Reshaping a nanobody against an NTF2 family protein

The starting design is a nanobody set against a nuclear transport factor 2 (NTF2) family protein from Actinomycetota. All structures and outcomes here are model predictions, untested by experiment.

Target: MTTITTAAPDVSSLVQGIEGRDGRAVAAWYAPDATLTVVDRNHPPSQPQVFTGTAQIAALLTDVCSREMTHEVRDLVVTPDRLAFTEHCTYADGTKVLCGTVATLSHGLITQQTALQVWDE

Starting nanobody: QVQLQESGGGLVQAGGSLRLSCAASGSISSFMSTGWYRQAPGKEREFVAAILRRGRTRYADSVKGRFTISRDNAKNTVYLQMNSLKPEDTAVYYCAVIYSLYSRGEYWGQGTQVTVSS

In silico complex, binder last:
Amino acid sequence: MTTITTAAPDVSSLVQGIEGRDGRAVAAWYAPDATLTVVDRNHPPSQPQVFTGTAQIAALLTDVCSREMTHEVRDLVVTPDRLAFTEHCTYADGTKVLCGTVATLSHGLITQQTALQVWDE
Amino acid sequence: QVQLQESGGGLVQAGGSLRLSCAASGSISSFMSTGWYRQAPGKEREFVAAILRRGRTRYADSVKGRFTISRDNAKNTVYLQMNSLKPEDTAVYYCAVIYSLYSRGEYWGQGTQVTVSS
């Protein structure tokens, strides 16, 4: 498969959307047929949670961004076709969630994303 | 999916007590935490109390010392004991499972009204 190398996209609006709880801004980064696959202790690798397409992903992001919590993006790595970062999030009750994300970019949009998450017990 | 049903709300005089219950379908102990939130008319929904998966509890400053959250895993039920109630505690009280970051938002109850008369 031939990889066409271009400059890495500017993802500042994605980061600003996550940290500012702007679900619409975050959702705009997803391609129409994108998949977001979530693996955690409740959704193990053999039974992951999958959100497919902009409607499902936007509904998820709207819900996440509506919650009383803070989000901080760290460890950002961007290439022309890949995106990775961590999200360090705290619910209003002080419960912390750490999510690690890796994603594939095509034409500046996320087409596939895997999110791994752990949280305080 | 988890479904949550609140009960135990009602009208009570200031200084009185109520006990709210939140019954869940599914295992509450499988989630990050279970908590109570409330929303008074014209105000944003605010955190009240939570019990984490391993039993640690957290309280909003406004209710600390008056409210107690507890859990009965065998009944899949979380309780909020509310003592020394004040008119300022009047609100719709919601039970919620505080899930991981990427989860569906179907884990809120429908709410139960608590009204504290002066």

Numbering runs sequentially along each chain, not by an antibody scheme. The nanobody's CDR3 places Leu101 and Tyr102 among the target's Val38, Leu60, Val64, Met69 and Cys89. In CDR1, Met32 rests on target Tyr91 and Trp119, while CDR2 arginines pair with target Glu121. All mutations are in the nanobody.

Would you expect p.Arg104Glu/p.Glu106Gln to loosen its hold? No, the predicted hold tightens, and both mutations are kept. CDR3 position 104 leaves target Phe51, and both new residues only graze target Arg67. Removing positive charge near that arginine may help, but the contacts explain little.

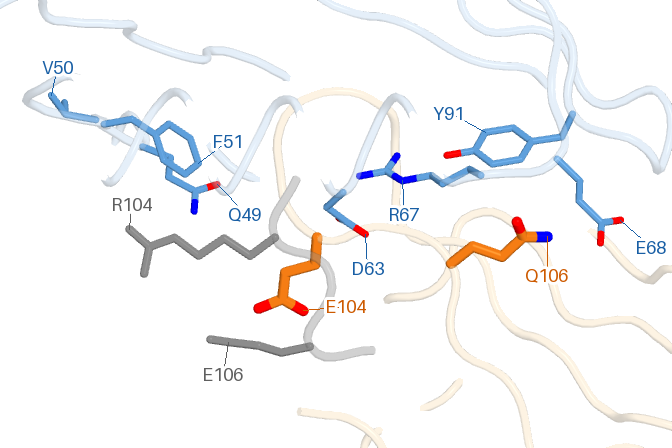
p.Arg104Glu/p.Glu106Gln near target Phe51 and Arg67, with old side chains gray, new ones orange and target residues blue. Here and below, any dashes link polar atoms that lie close in one sampled model; the text goes by what most predictions agree on, which may be fewer bonds.

Is p.Ser100Lys/p.Tyr102His/p.Gly105Ala stronger, weaker or unchanged against the best design so far? Far weaker, by prediction. In CDR3, Ser100 had hydrogen-bonded to target Gln117, and Tyr102 had joined hydrophobic packing with a hydrogen bond to target Glu87. No reliable pose emerges, so the cause is unclear.

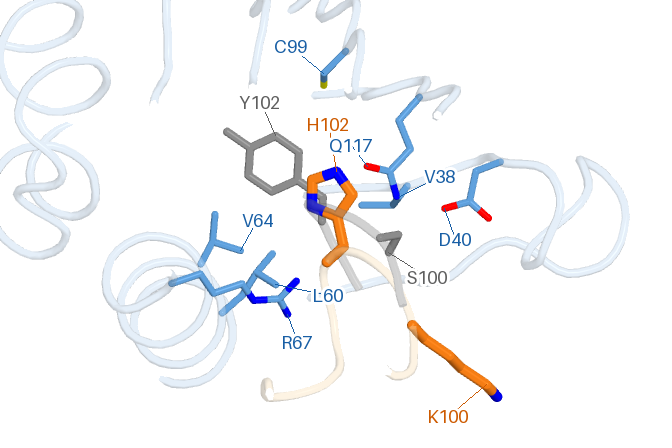
p.Ser100Lys/p.Tyr102His with target Val38, Leu60 and Gln117.

What is the net effect of p.Ile98Pro/p.Tyr102His? A large predicted loss in binding, again without a trustworthy pose. CDR3's Ile98 had leaned on target Tyr91. Proline may distort the loop, and histidine is shorter and more polar than tyrosine; either could be responsible.

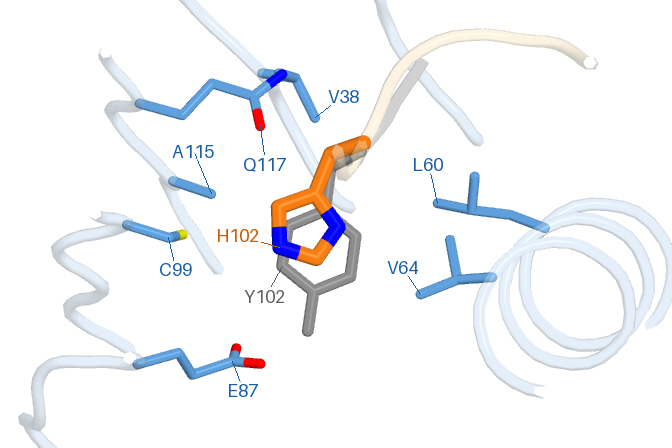
p.Tyr102His with target Val38, Leu60 and Glu87.

Would p.Ser33Arg/p.Arg53His/p.Gly55Asp make a stronger or weaker candidate? Much weaker, the model suggests. CDR1 position 33 exchanges its hydrogen bond to target Asp93 for a salt bridge, and CDR2 position 53 moves from target Arg41 to Glu121. These look favorable, but Asp55 finds no lasting partner, and nanobody Met32, Ala50 and Leu52 lose packing.

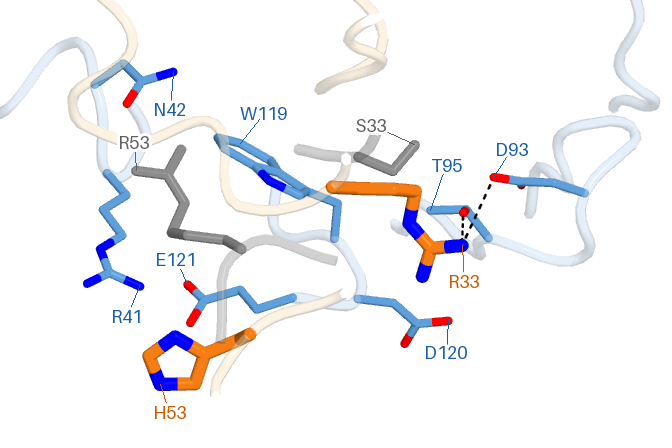
p.Ser33Arg/p.Arg53His with target Arg41, Asp93 and Glu121.

Does binding drop with p.Ser100Gly/p.Leu101Phe/p.Glu104Gly? No, it is predicted to climb sharply, and this becomes the best design so far. Phe101 retains leucine's contacts with target Met69, Cys89 and Val97 and adds Val64, His71 and Cys99, suggesting that the ring fills the pocket better. Gly100 keeps a backbone hydrogen bond to target Tyr91, and Gly104 makes one to Arg67. The glycines may help the loop settle, so credit is shared.

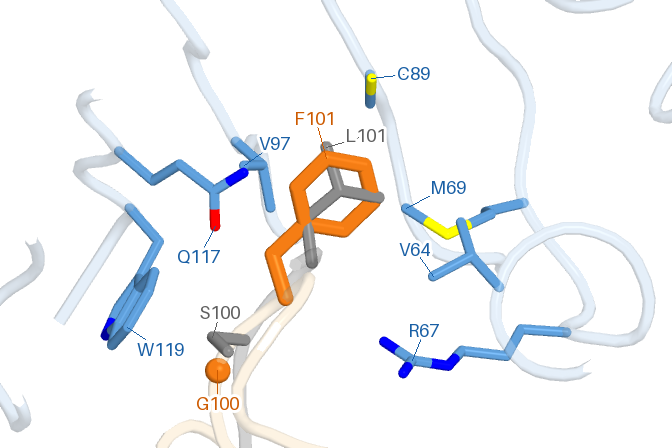
p.Ser100Gly/p.Leu101Phe with target Val64, Met69 and Cys89.

Should p.Tyr99Asp/p.Phe101Leu/p.Gly104Phe loosen the grip? Yes, the modelled grip loosens greatly. CDR3's Asp99 hydrogen-bonds to target Asn42, where tyrosine had packed, but Leu101 no longer reaches target His71, Val97 or Cys99. Phe104 trades the bond to target Arg67 for packing around Leu60, and the pose shifts.

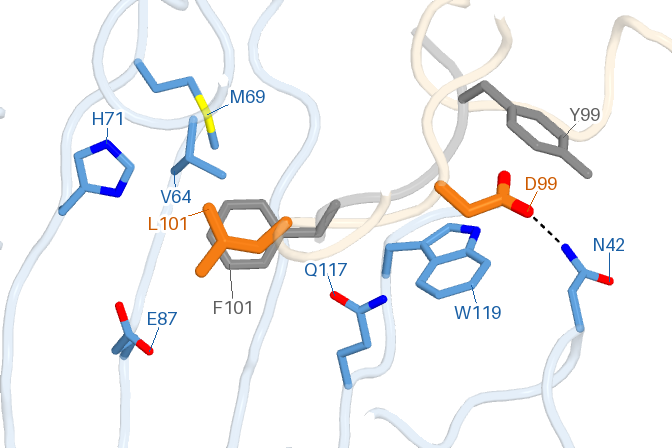
p.Tyr99Asp/p.Phe101Leu with target Asn42, Met69 and His71.

Where does p.Leu52Ile/p.Ser103Gly belong: stronger, weaker or unchanged? Predicted binding is about unchanged, and neither mutation is kept. In CDR2, isoleucine touches target Glu121 as leucine did. In CDR3, Gly103 gives up hydrogen bonds to target Asp40 and His43, perhaps offset by extra packing from nanobody Phe101 and Tyr102.

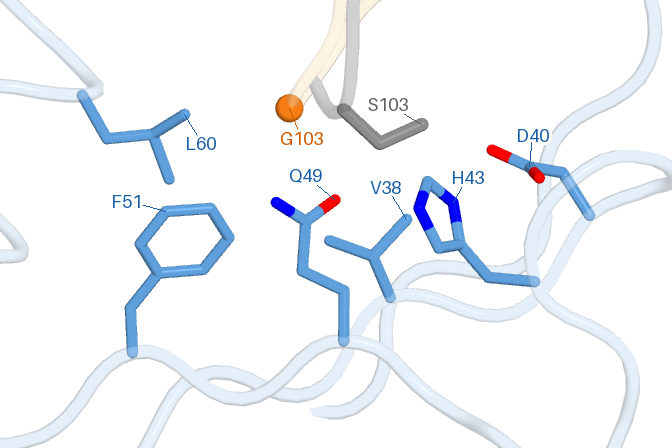
p.Ser103Gly with target Asp40 and His43.

What does p.Arg54Gln/p.Tyr102His/p.Ser103Asp do overall? It brings a large computed loss in binding. CDR2's Gln54 adds a hydrogen bond to target Glu121, but His102 loses tyrosine's reach to target Val64 and Glu87. Asp103 drops serine's hydrogen bonds and may be repelled by target Asp40.

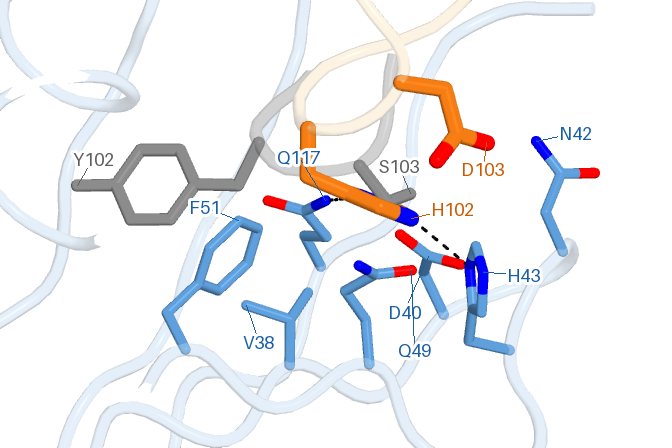
p.Tyr102His/p.Ser103Asp with target Val38, Asp40 and His43.

Is p.Arg58Asn/p.Tyr99Asp/p.Gln106Glu a stronger or weaker prospect? Stronger, the prediction says, and all three are carried forward. CDR2 position 58 gives up a salt bridge to target Asp120 and hydrogen-bonds to the backbone of Asp93. Asp99 only brushes target Asn42, while Glu106 lies against target Arg67 and Tyr91, where its charge may suit the arginine. No single mutation is isolated.

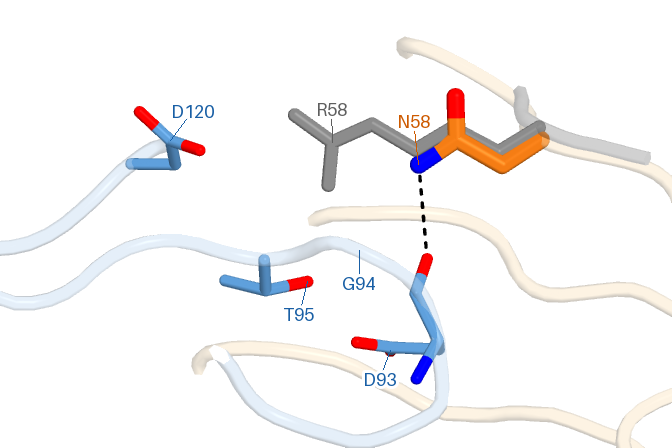
p.Arg58Asn with target Asp93, Thr95 and Asp120.

Does binding fall with p.Ala50Val/p.Phe101Leu/p.Ser103Thr? Yes, steeply, in the model. CDR2's Val50 still touches target Asp93, and Thr103 hydrogen-bonds to target Asp40 and Gln117 instead of His43. Leu101 again falls short of target His71, Val97 and Cys99, making an underfilled pocket a plausible cause.

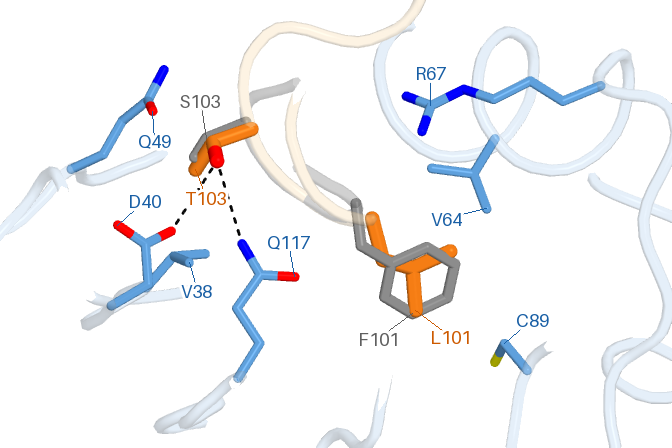
p.Phe101Leu/p.Ser103Thr with target Asp40, Val64 and Cys89.

Would you expect p.Met32Tyr/p.Tyr102Phe/p.Gly105Glu to weaken the hold? Yes, the predicted hold is far weaker. Phe102 lacks the hydroxyl suited to target Glu87 and leaves the pocket. However, Tyr32 also loses methionine's packing on target Tyr91 and Thr95, and Glu105 puts negative charge beside target Asp63, so the hydroxyl alone cannot be blamed.

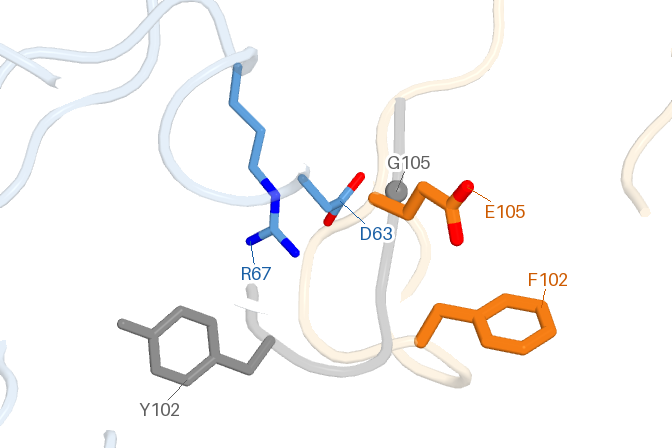
p.Tyr102Phe/p.Gly105Glu with target Asp63 and Arg67, the old nanobody laid onto the new pose.

Does p.Ile98Arg/p.Asp99Asn count as stronger, weaker or unchanged? Much weaker, as computed. Arg98 stays on target Tyr91 and adds a salt bridge to Asp93, while Asn99 hydrogen-bonds to target Asn42. Yet nanobody Phe101 loses packing on target Met69, Val97 and Gln117, suggesting that these polar gains unsettle the pocket fit.

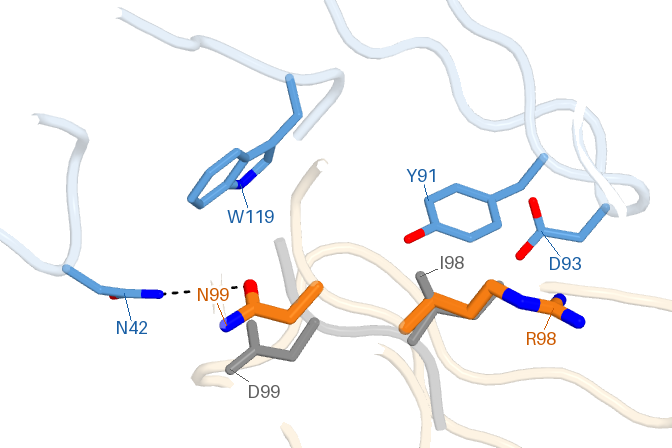
p.Ile98Arg/p.Asp99Asn with target Asn42, Tyr91 and Asp93.

What is the net result of p.Arg56Ser/p.Phe101Leu/p.Gly104Phe? A heavy loss in predicted binding. CDR2's Ser56 forfeits arginine's salt bridge to target Asp120, Leu101 reaches less of the pocket, and Phe104 leaves target Arg67 for Leu60 and Asp63. The pose shifts, as it did before with Leu101 and Phe104 together.

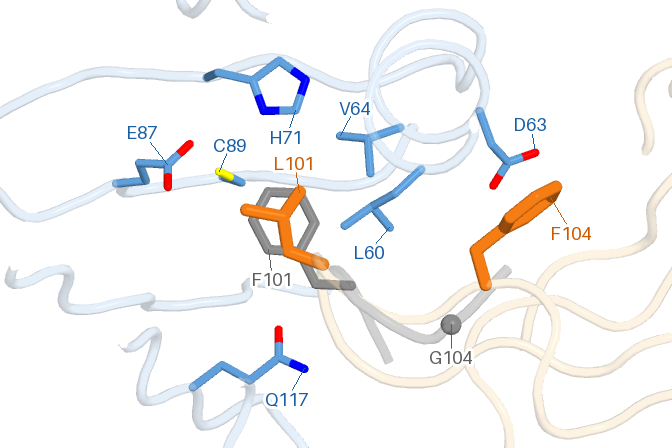
p.Phe101Leu/p.Gly104Phe with target Leu60, Asp63 and His71.

Would p.Met32Asn/p.Gly100Val/p.Phe101Tyr bind more strongly or more weakly? Far more weakly, the model indicates. Asn32 replaces hydrophobic packing with hydrogen bonds to target Trp119 and Asp120, and Val100 presses on target Tyr91 and Trp119. Tyr101 leaves the pocket for target Asn42 and His43, perhaps because its hydroxyl fits poorly or valine redirects the loop.

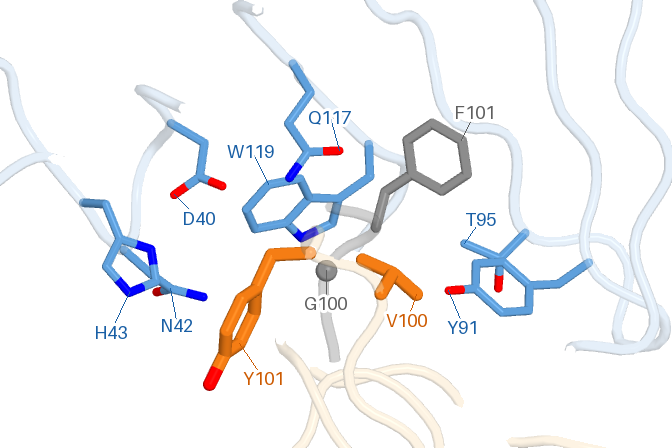
p.Gly100Val/p.Phe101Tyr with target Asn42, His43 and Trp119.

Does binding decline with p.Ile98Asn/p.Tyr102Glu? Yes, it is predicted to plunge, and no dependable pose remains. Isoleucine had packed on target Tyr91 and tyrosine on Val38, Leu60 and Val64. Polar replacements probably suit those surfaces poorly, and glutamate could repel target Glu87.

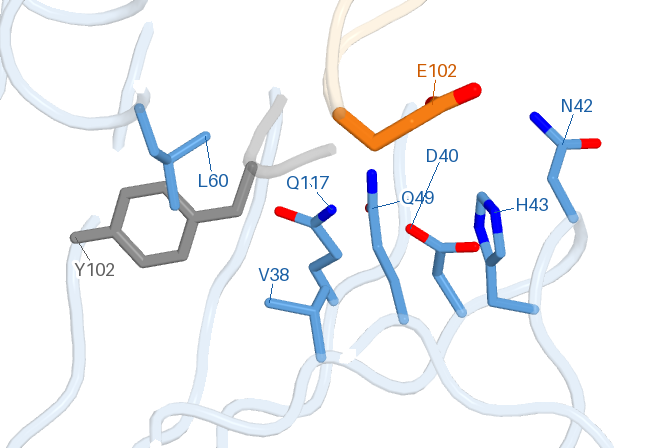
p.Tyr102Glu with target Val38, Leu60 and Gln117.

Should p.Arg53Ile/p.Gly100Tyr/p.Tyr102Ile loosen the hold? Yes, the computed hold loosens greatly. Ile53 loses arginine's salt bridge to target Glu121. Tyr100 settles on target Tyr91, Thr95 and Trp119, apparently displacing nanobody Met32 from the first two. Ile102 still touches target Val38 and Leu60 but cannot hydrogen-bond to Glu87.

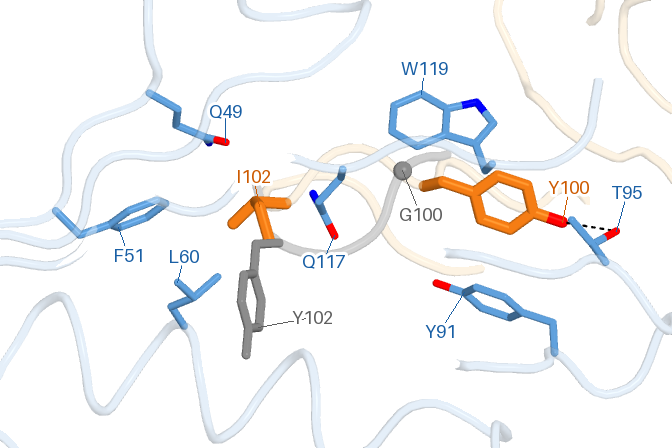
p.Gly100Tyr/p.Tyr102Ile with target Leu60, Tyr91 and Trp119.

The best design overall carries p.Arg58Asn/p.Tyr99Asp/p.Ser100Gly/p.Leu101Phe/p.Arg104Gly, with position 106 back at its original glutamate. It is predicted to bind far better than the start, with a confidently modelled interface.

Final nanobody: QVQLQESGGGLVQAGGSLRLSCAASGSISSFMSTGWYRQAPGKEREFVAAILRRGRTNYADSVKGRFTISRDNAKNTVYLQMNSLKPEDTAVYYCAVIDGFYSGGEYWGQGTQVTVSS

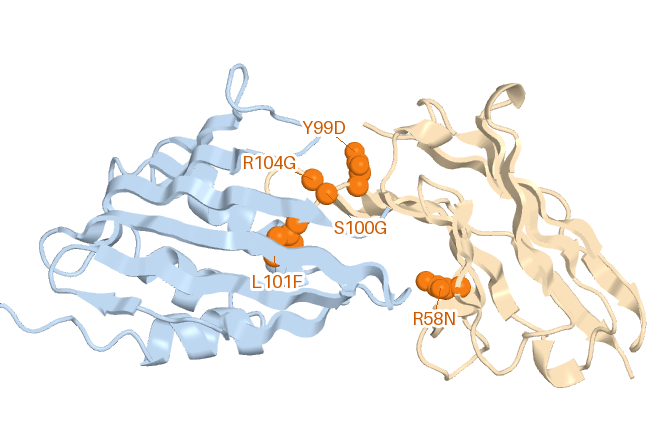
The final complex, with the target pale blue, the nanobody pale orange and side chains that differ from the start as orange spheres.

What does this target want from a binder? The predictions favor two neighboring aromatic residues in CDR3. Phe101 fills the pocket lined by target Val64, Met69, His71, Cys89, Val97 and Cys99, while Tyr102 packs on target Val38 and Leu60 and hydrogen-bonds to Glu87. Around them, the favored nanobody has glycines at 100 and 104, whose backbones bond to target Tyr91 and Arg67, and hydrophobic Met32 and Ile98 against target Tyr91. At the edge, nanobody Ser33 and Asn58 hydrogen-bond to target Asp93, and arginines 53, 54 and 56 pair with target Asp120 and Glu121.

The predictions argue against replacing Tyr102 or Ile98, using leucine or tyrosine at 101, adding bulk at 100 or 104, and placing negative charge beside target Asp63. Extra polar contacts do not appear to make up for a disturbed pocket. Because every design combines mutations, these preferences for individual positions remain inferences.